A nanobody against very short patch repair endonuclease, one change at a time

The surface this nanobody covers on very short patch repair endonuclease, a DNA repair enzyme, centres on a strand rich in leucine and isoleucine. Beside it lie loops with exposed backbone groups and helices bearing lysines, so greasy, polar and charged patches sit close together.

The target sequence is: MADNLTTEQRTKCMSNIRSKWTDQEKKIHSYLKANKIKHQMHPALSGSPDLLLKNTNTAIFLHGCFWHKCPKCYKEPKSNKEYWLPKIENNVKRDRKNVKLLKSEGFLILKVWEHQIKKDFDKVLRKLVKNGI

The starting binder is: EVQLVESGGGVVQPGGSLRLSCAASGFTLSDYYNYWYRQAAGIERELIASISTGGKTRYVDSVKGRFTISRDNSENTMYLQMNSLRAEDTGLYYCASRRTGDNDPLDDVESYWGQGTLVTVSS

Numbering runs sequentially along each chain and follows no antibody scheme. At the start, the binder's CDR1 tyrosines meet target Thr56 and Gly106 to Leu108, its CDR2 reaches target Glu105, and its CDR3 spans the strand and neighbouring helices. Each design makes one change to the incumbent, the best binder so far. All structures and shifts in binding here are computed, not measured.

1. Does p.Asp107Ile reduce binding to the target? No, predicted binding holds. In CDR3, Asp107 makes a backbone hydrogen bond to target Lys127, whereas isoleucine only grazes target Gln116, Val124 and Lys127. Contacts also shift elsewhere, with binder Tyr33 swapping hydrogen-bond partners, but there is no net advantage and the aspartate stays.

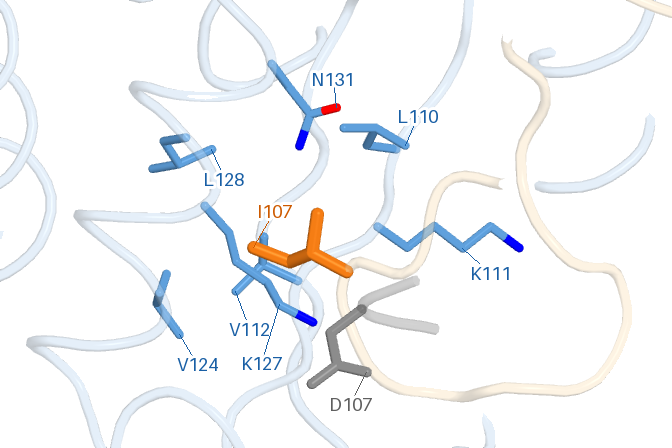
The p.Asp107Ile site, with the old side chain in gray, the new one in orange and target residues, including Val124 and Lys127, in blue. Throughout, dashed lines are the polar contacts of just the one model drawn; the text follows the consensus of the predictions, so the two can differ.

2. What's the binding outcome of p.Thr100Ser? A predicted reduction. Thr100 in CDR3 hydrogen-bonds to the backbone of target Ile109. Serine keeps the hydroxyl and drops the methyl group, so the lost bulk may matter, but this variant cannot be placed reliably and its contacts are unknown. The incumbent stands.

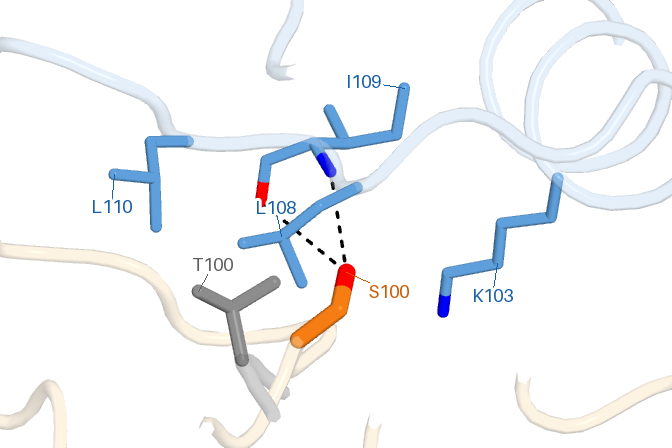
The p.Thr100Ser change beside target Lys103, Leu108, Ile109 and Leu110.

3. Is p.Thr100Ile likely to hurt the interaction? No, it is predicted to help. The hydrogen bond to target Ile109 goes, and isoleucine instead rests against target Leu108 and Leu110. Covering these leucines seems worth more than the polar contact, although binder Arg98 also gains a hydrogen bond to the backbone of target Ile133. This design becomes the incumbent.

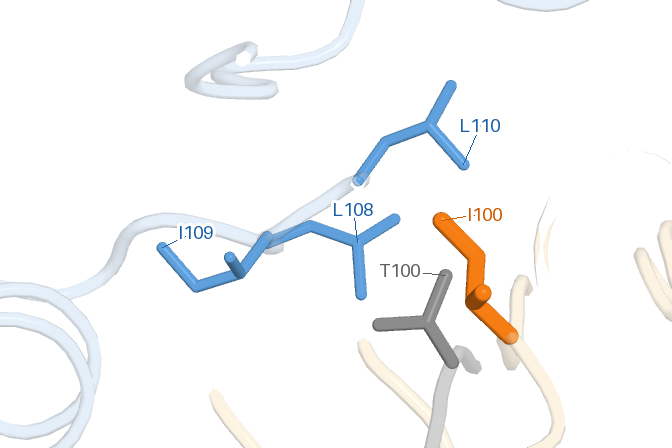
The p.Thr100Ile change with target Leu108, Ile109 and Leu110.

4. Does the p.Tyr35His variant bind more tightly than the incumbent? No, modelled binding is weaker. Tyr35 in CDR1 lies against target Thr56 and hydrogen-bonds to its backbone. Histidine merely brushes target Thr56 and Leu108, probably because it is too short to reach where the tyrosine hydroxyl does. Tyrosine stays.

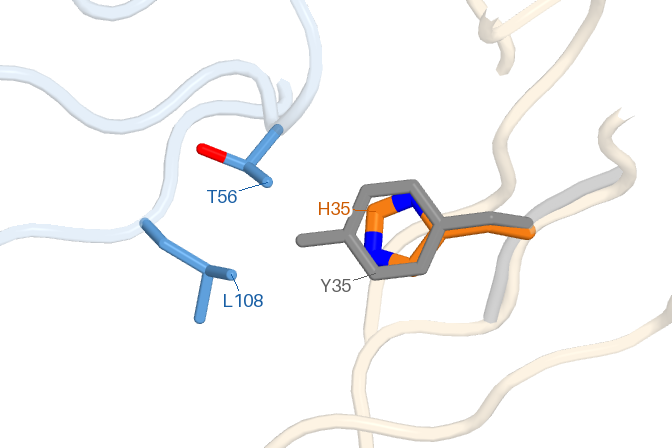
The p.Tyr35His change near target Thr56 and Leu108.

5. Does p.Asp107Lys reduce binding? No, it is computed to hold. In the current incumbent, Asp107 forms salt bridges with target Lys123 and Lys127, while the new lysine scarcely meets the latter. That the charge can be reversed suggests these bridges contribute little, perhaps because water competes for them. The change is not kept.

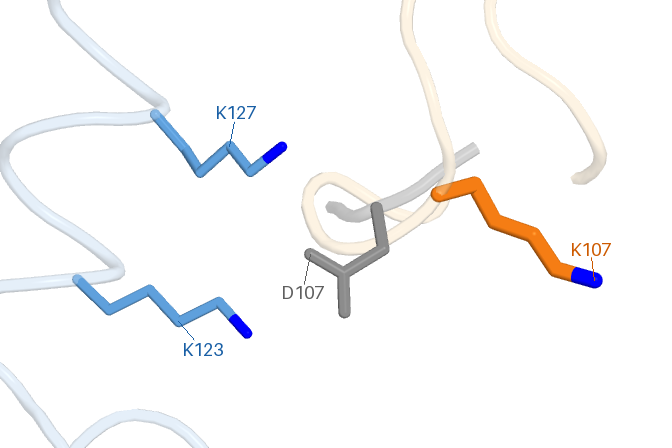
The p.Asp107Lys change with target Lys123 and Lys127.

6. What does p.Ser52Arg do to binding? It brings a large predicted reduction. Ser52 in CDR2 sits just within reach of target Lys103 and Gly106. Arginine may crowd this spot or repel the lysine, but without a dependable structure for the variant, both ideas are conjecture. Serine stays.

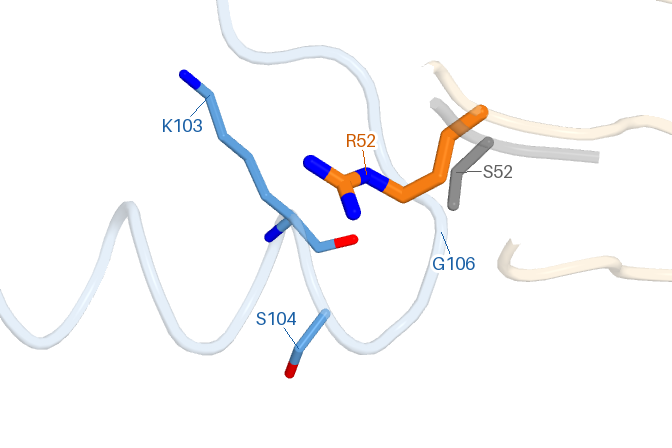
The p.Ser52Arg change near target Lys103, Ser104 and Gly106.

7. Is p.Arg58Asn likely to harm the interaction? Yes, the prediction is that it does. Arg58 in CDR2 hydrogen-bonds to the backbone of target Glu105 and lies along target Gly106 and Phe107. Asparagine, apparently too short for either job, only skims target Asn57 and Gly106. Binder Ser50 and Lys56 lose contacts too, and arginine is retained.

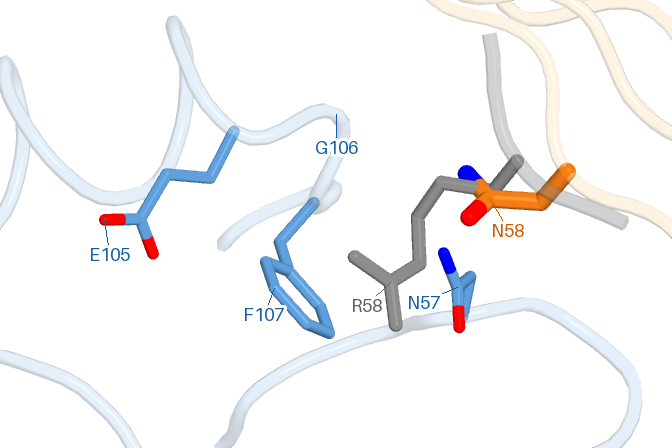
The p.Arg58Asn change among target Asn57, Glu105, Gly106 and Phe107.

8. Does the p.Pro105Arg variant bind more tightly than the incumbent? Yes, it is predicted to. Neither residue makes much contact from this CDR3 position: proline grazes target Leu110 and Lys111, arginine only Leu110. Next door, however, binder Asp104 gains a salt bridge to target Lys103, packing against Ile109 and a backbone-to-backbone hydrogen bond with Lys111. Removing the rigid proline may let the loop settle along the target strand. This is the new incumbent.

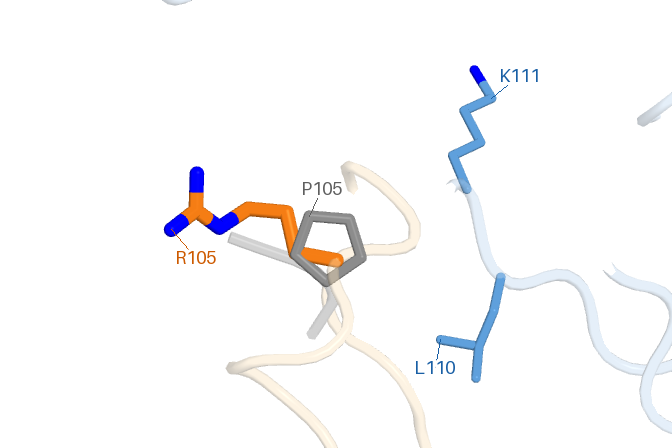
The p.Pro105Arg change beside target Leu110 and Lys111.

9. Does p.Ser50Lys weaken binding? No, modelled binding holds. Ser50 in CDR2 hydrogen-bonds to target Asn57. Lysine keeps that bond, adds packing there and reaches the backbone of target Lys54 and Asn55. Meanwhile binder Tyr37 loses its bond to target Asn55 and binder Tyr33 leaves target Phe107, which may cancel the gains. Serine stays.

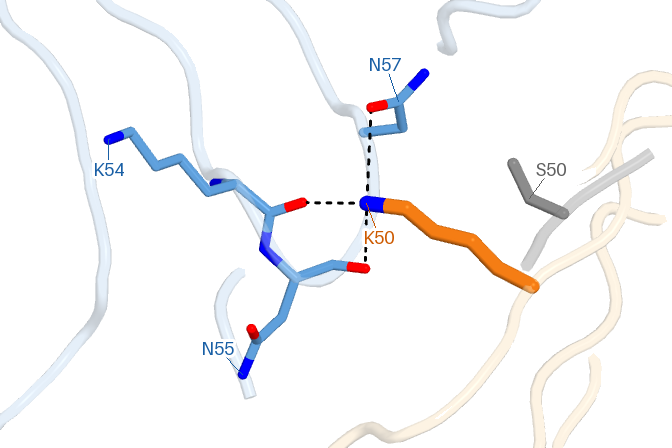
The p.Ser50Lys change with target Lys54, Asn55 and Asn57.

10. What's the binding outcome of p.Asp107Tyr? No meaningful shift is predicted. A salt bridge to target Lys127 gives way to a ring lying against target Gln116, Lys123 and Lys127. With acidic, basic, aliphatic and aromatic residues faring alike, this binder position looks permissive. The incumbent is unchanged.

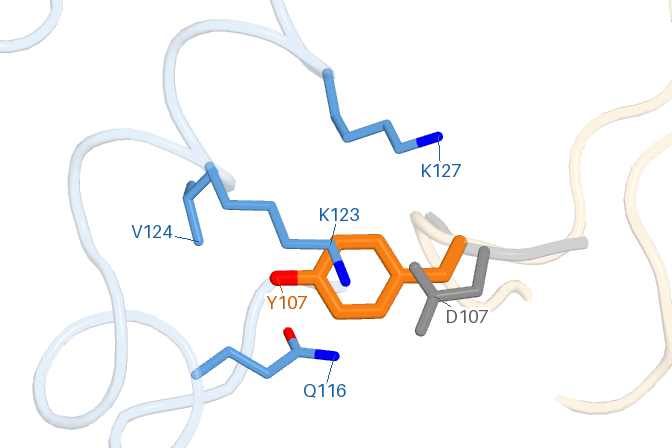
The p.Asp107Tyr change among target Gln116, Lys123, Val124 and Lys127.

11. Is p.Ser50Leu likely to hurt the interaction? No, it is expected to stay about the same. Leucine replaces the hydrogen bond to target Asn57 with packing against that residue, and binder Tyr33 gains contact with target Gly106. The trade appears even, so serine remains.

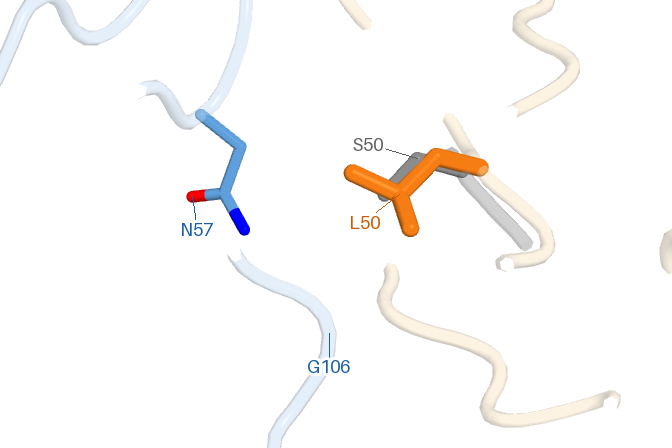
The p.Ser50Leu change near target Asn57 and Gly106.

12. Does the p.Asp104Trp variant bind more tightly than the incumbent? No, computed binding is essentially unchanged. This CDR3 residue loses its salt bridge to target Lys103 but keeps the backbone bond to Lys111. Its packing spreads from target Ile109 and Lys111 to include Val99 and Leu110, plausibly making up for the lost charge. Aspartate stays.

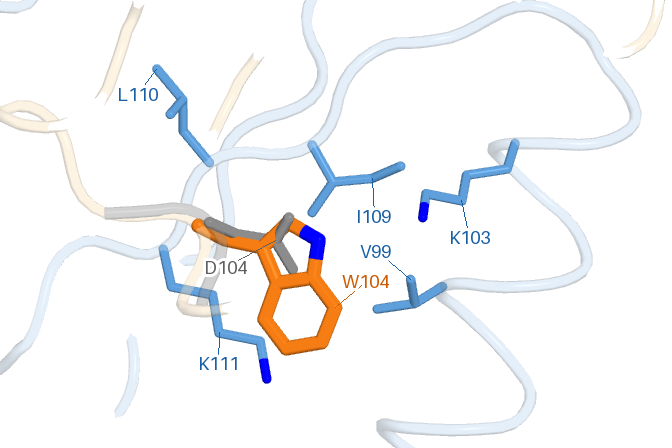
The p.Asp104Trp change with target Val99, Lys103 and Ile109 to Lys111.

13. Does p.Leu106Tyr reduce binding? Yes, predicted binding falls. Leu106 in CDR3 nestles among target Leu110, Val112, Val124 and Lys127. Tyrosine makes only glancing contact with target Lys111 and Lys127, suggesting that its rigid ring does not fit this largely greasy patch. Binder Asp104 also loses its salt bridge to target Lys103, which binder Asp102 takes over. Leucine is kept.

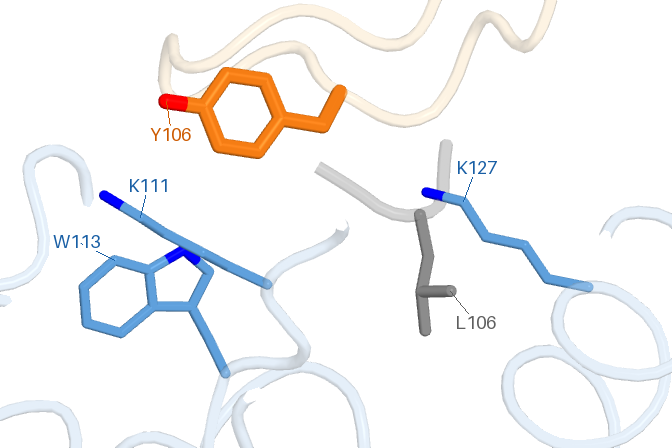
The p.Leu106Tyr change, with the old binder laid onto the new pose, near target Lys111, Trp113 and Lys127.

14. What does p.Asp104Val do to binding? The prediction is a reduction. Valine keeps the packing against target Ile109 and Lys111 and the backbone bond, but loses the salt bridge to target Lys103. Unlike tryptophan, it reaches no additional residues, which may explain the cost, though contacts also shift around target Asn55 and Asn57. The incumbent stands.

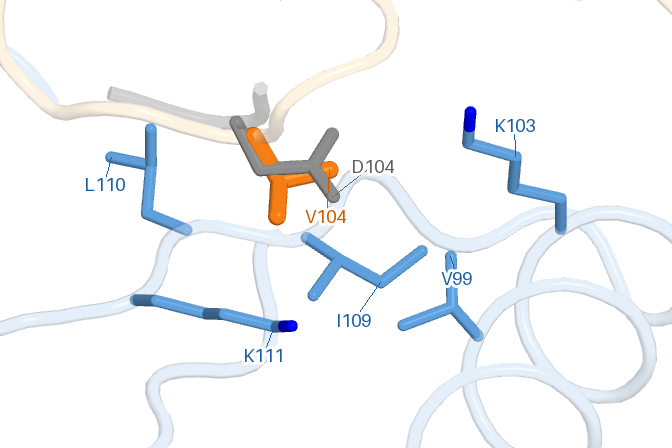
The p.Asp104Val change with target Val99, Lys103 and Ile109 to Lys111.

15. Is p.Leu106Met likely to harm the interaction? No, it is modelled as about the same. Methionine still meets target Val112, Val124 and Lys127, and exchanges Leu110 for Leu128. A flexible hydrophobic chain seems to fit where tyrosine does not, but it offers no advantage and leucine stays.

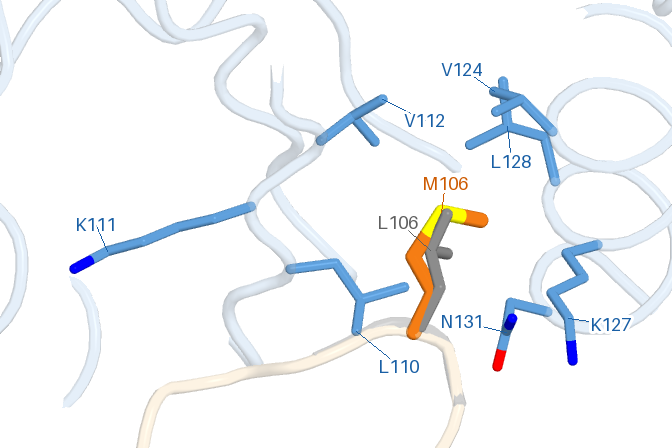
The p.Leu106Met change among target Leu110, Val112, Val124, Lys127 and Leu128.

16. Does the p.Tyr33Arg variant bind more tightly than the incumbent? No, predicted binding is weaker. Tyr33 in CDR1 covers target Phe107 and Leu108 and hydrogen-bonds to the Phe107 backbone. Arginine keeps target Leu108 and bonds to Asn57 and the Gly106 backbone, but gives up Phe107. Binder Lys56 and Arg58 also lose their packing against target Gly106. The new polar contacts apparently cannot repay these losses, and tyrosine remains.

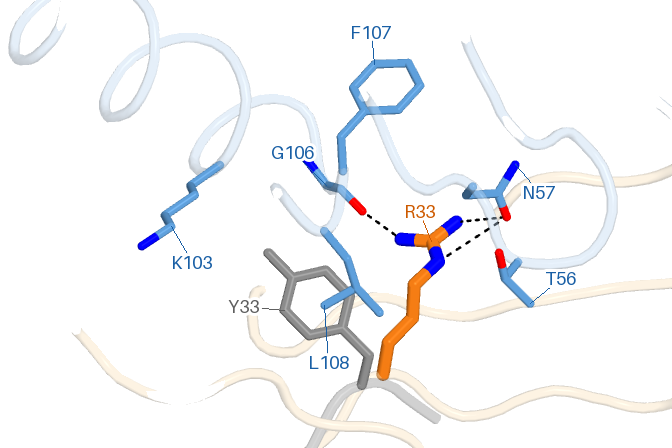
The p.Tyr33Arg change near target Asn57, Gly106, Phe107 and Leu108.

17. Does p.Arg98His reduce binding? Yes, and the predicted loss is large. Arg98 in CDR3 rests against target Thr56 and Leu108. Histidine keeps both and adds a hydrogen bond to target Asn131, while binder Ser50 loses its bond to target Asn57. These contacts do not explain so steep a drop. The change is not kept.

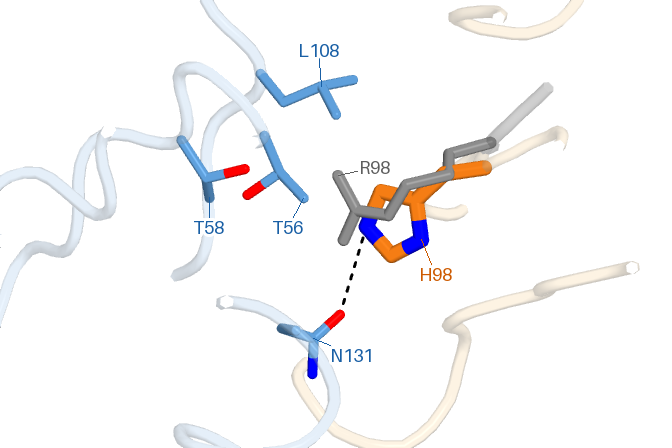
The p.Arg98His change with target Thr56, Thr58, Leu108 and Asn131.

18. What's the binding outcome of p.Arg98Phe? A predicted improvement. Phenylalanine keeps contact with target Thr56 and trades Leu108 for Gly132 and Ile133 at the end of the target chain. Binder Leu106 also gains packing against target Leu128 and a backbone hydrogen bond to Asn131. A large nonpolar ring may suit this corner better than charged arginine or smaller, polar histidine. This design becomes the incumbent.

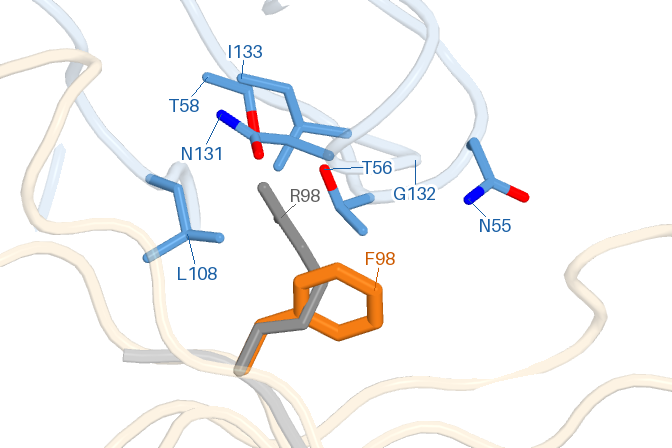
The p.Arg98Phe change among target Thr56, Leu108, Asn131, Gly132 and Ile133.

The best design overall is p.Arg98Phe/p.Thr100Ile/p.Pro105Arg. It is predicted to bind far better than the starting nanobody, and its interface is modelled with confidence.

Its sequence is: EVQLVESGGGVVQPGGSLRLSCAASGFTLSDYYNYWYRQAAGIERELIASISTGGKTRYVDSVKGRFTISRDNSENTMYLQMNSLRAEDTGLYYCASFRIGDNDRLDDVESYWGQGTLVTVSS

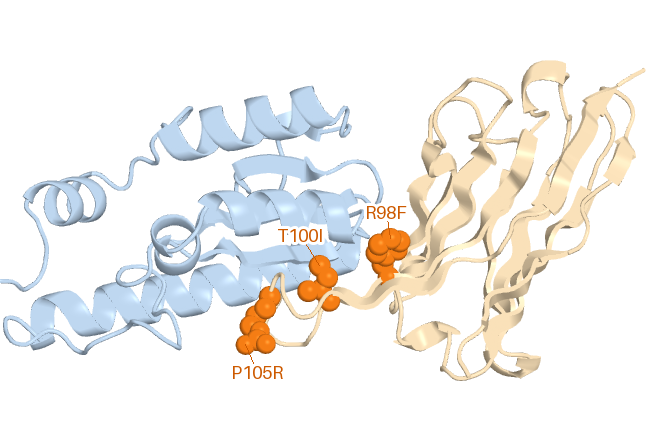
The whole final complex, with the target in pale blue, the binder in pale orange and the side chains of p.Arg98Phe/p.Thr100Ile/p.Pro105Arg as orange spheres.

Against this target, the predictions favor a CDR3 with well-fitted hydrophobic side chains. Binder Phe98 meets target Thr56 and Ile133, binder Ile100 covers target Leu108 and Leu110, and leucine or methionine at binder position 106 sits against target Val124 and its neighbours. Binder position 104 pairs with the backbone of target Lys111, a contact that appears once arginine replaces binder Pro105. It does best with either aspartate, for a salt bridge to target Lys103, or tryptophan, for broader packing.

Outside CDR3, the predictions favor keeping binder Tyr33, Tyr35 and Arg58, each long enough to combine packing with a hydrogen bond to the target backbone. Binder positions 50 and 107 tolerate every replacement tried and gain from none. The binder changes most worth avoiding are arginine at 52 and histidine at 98, followed by arginine at 33, histidine at 35, asparagine at 58, serine at 100, valine at 104 and tyrosine at 106.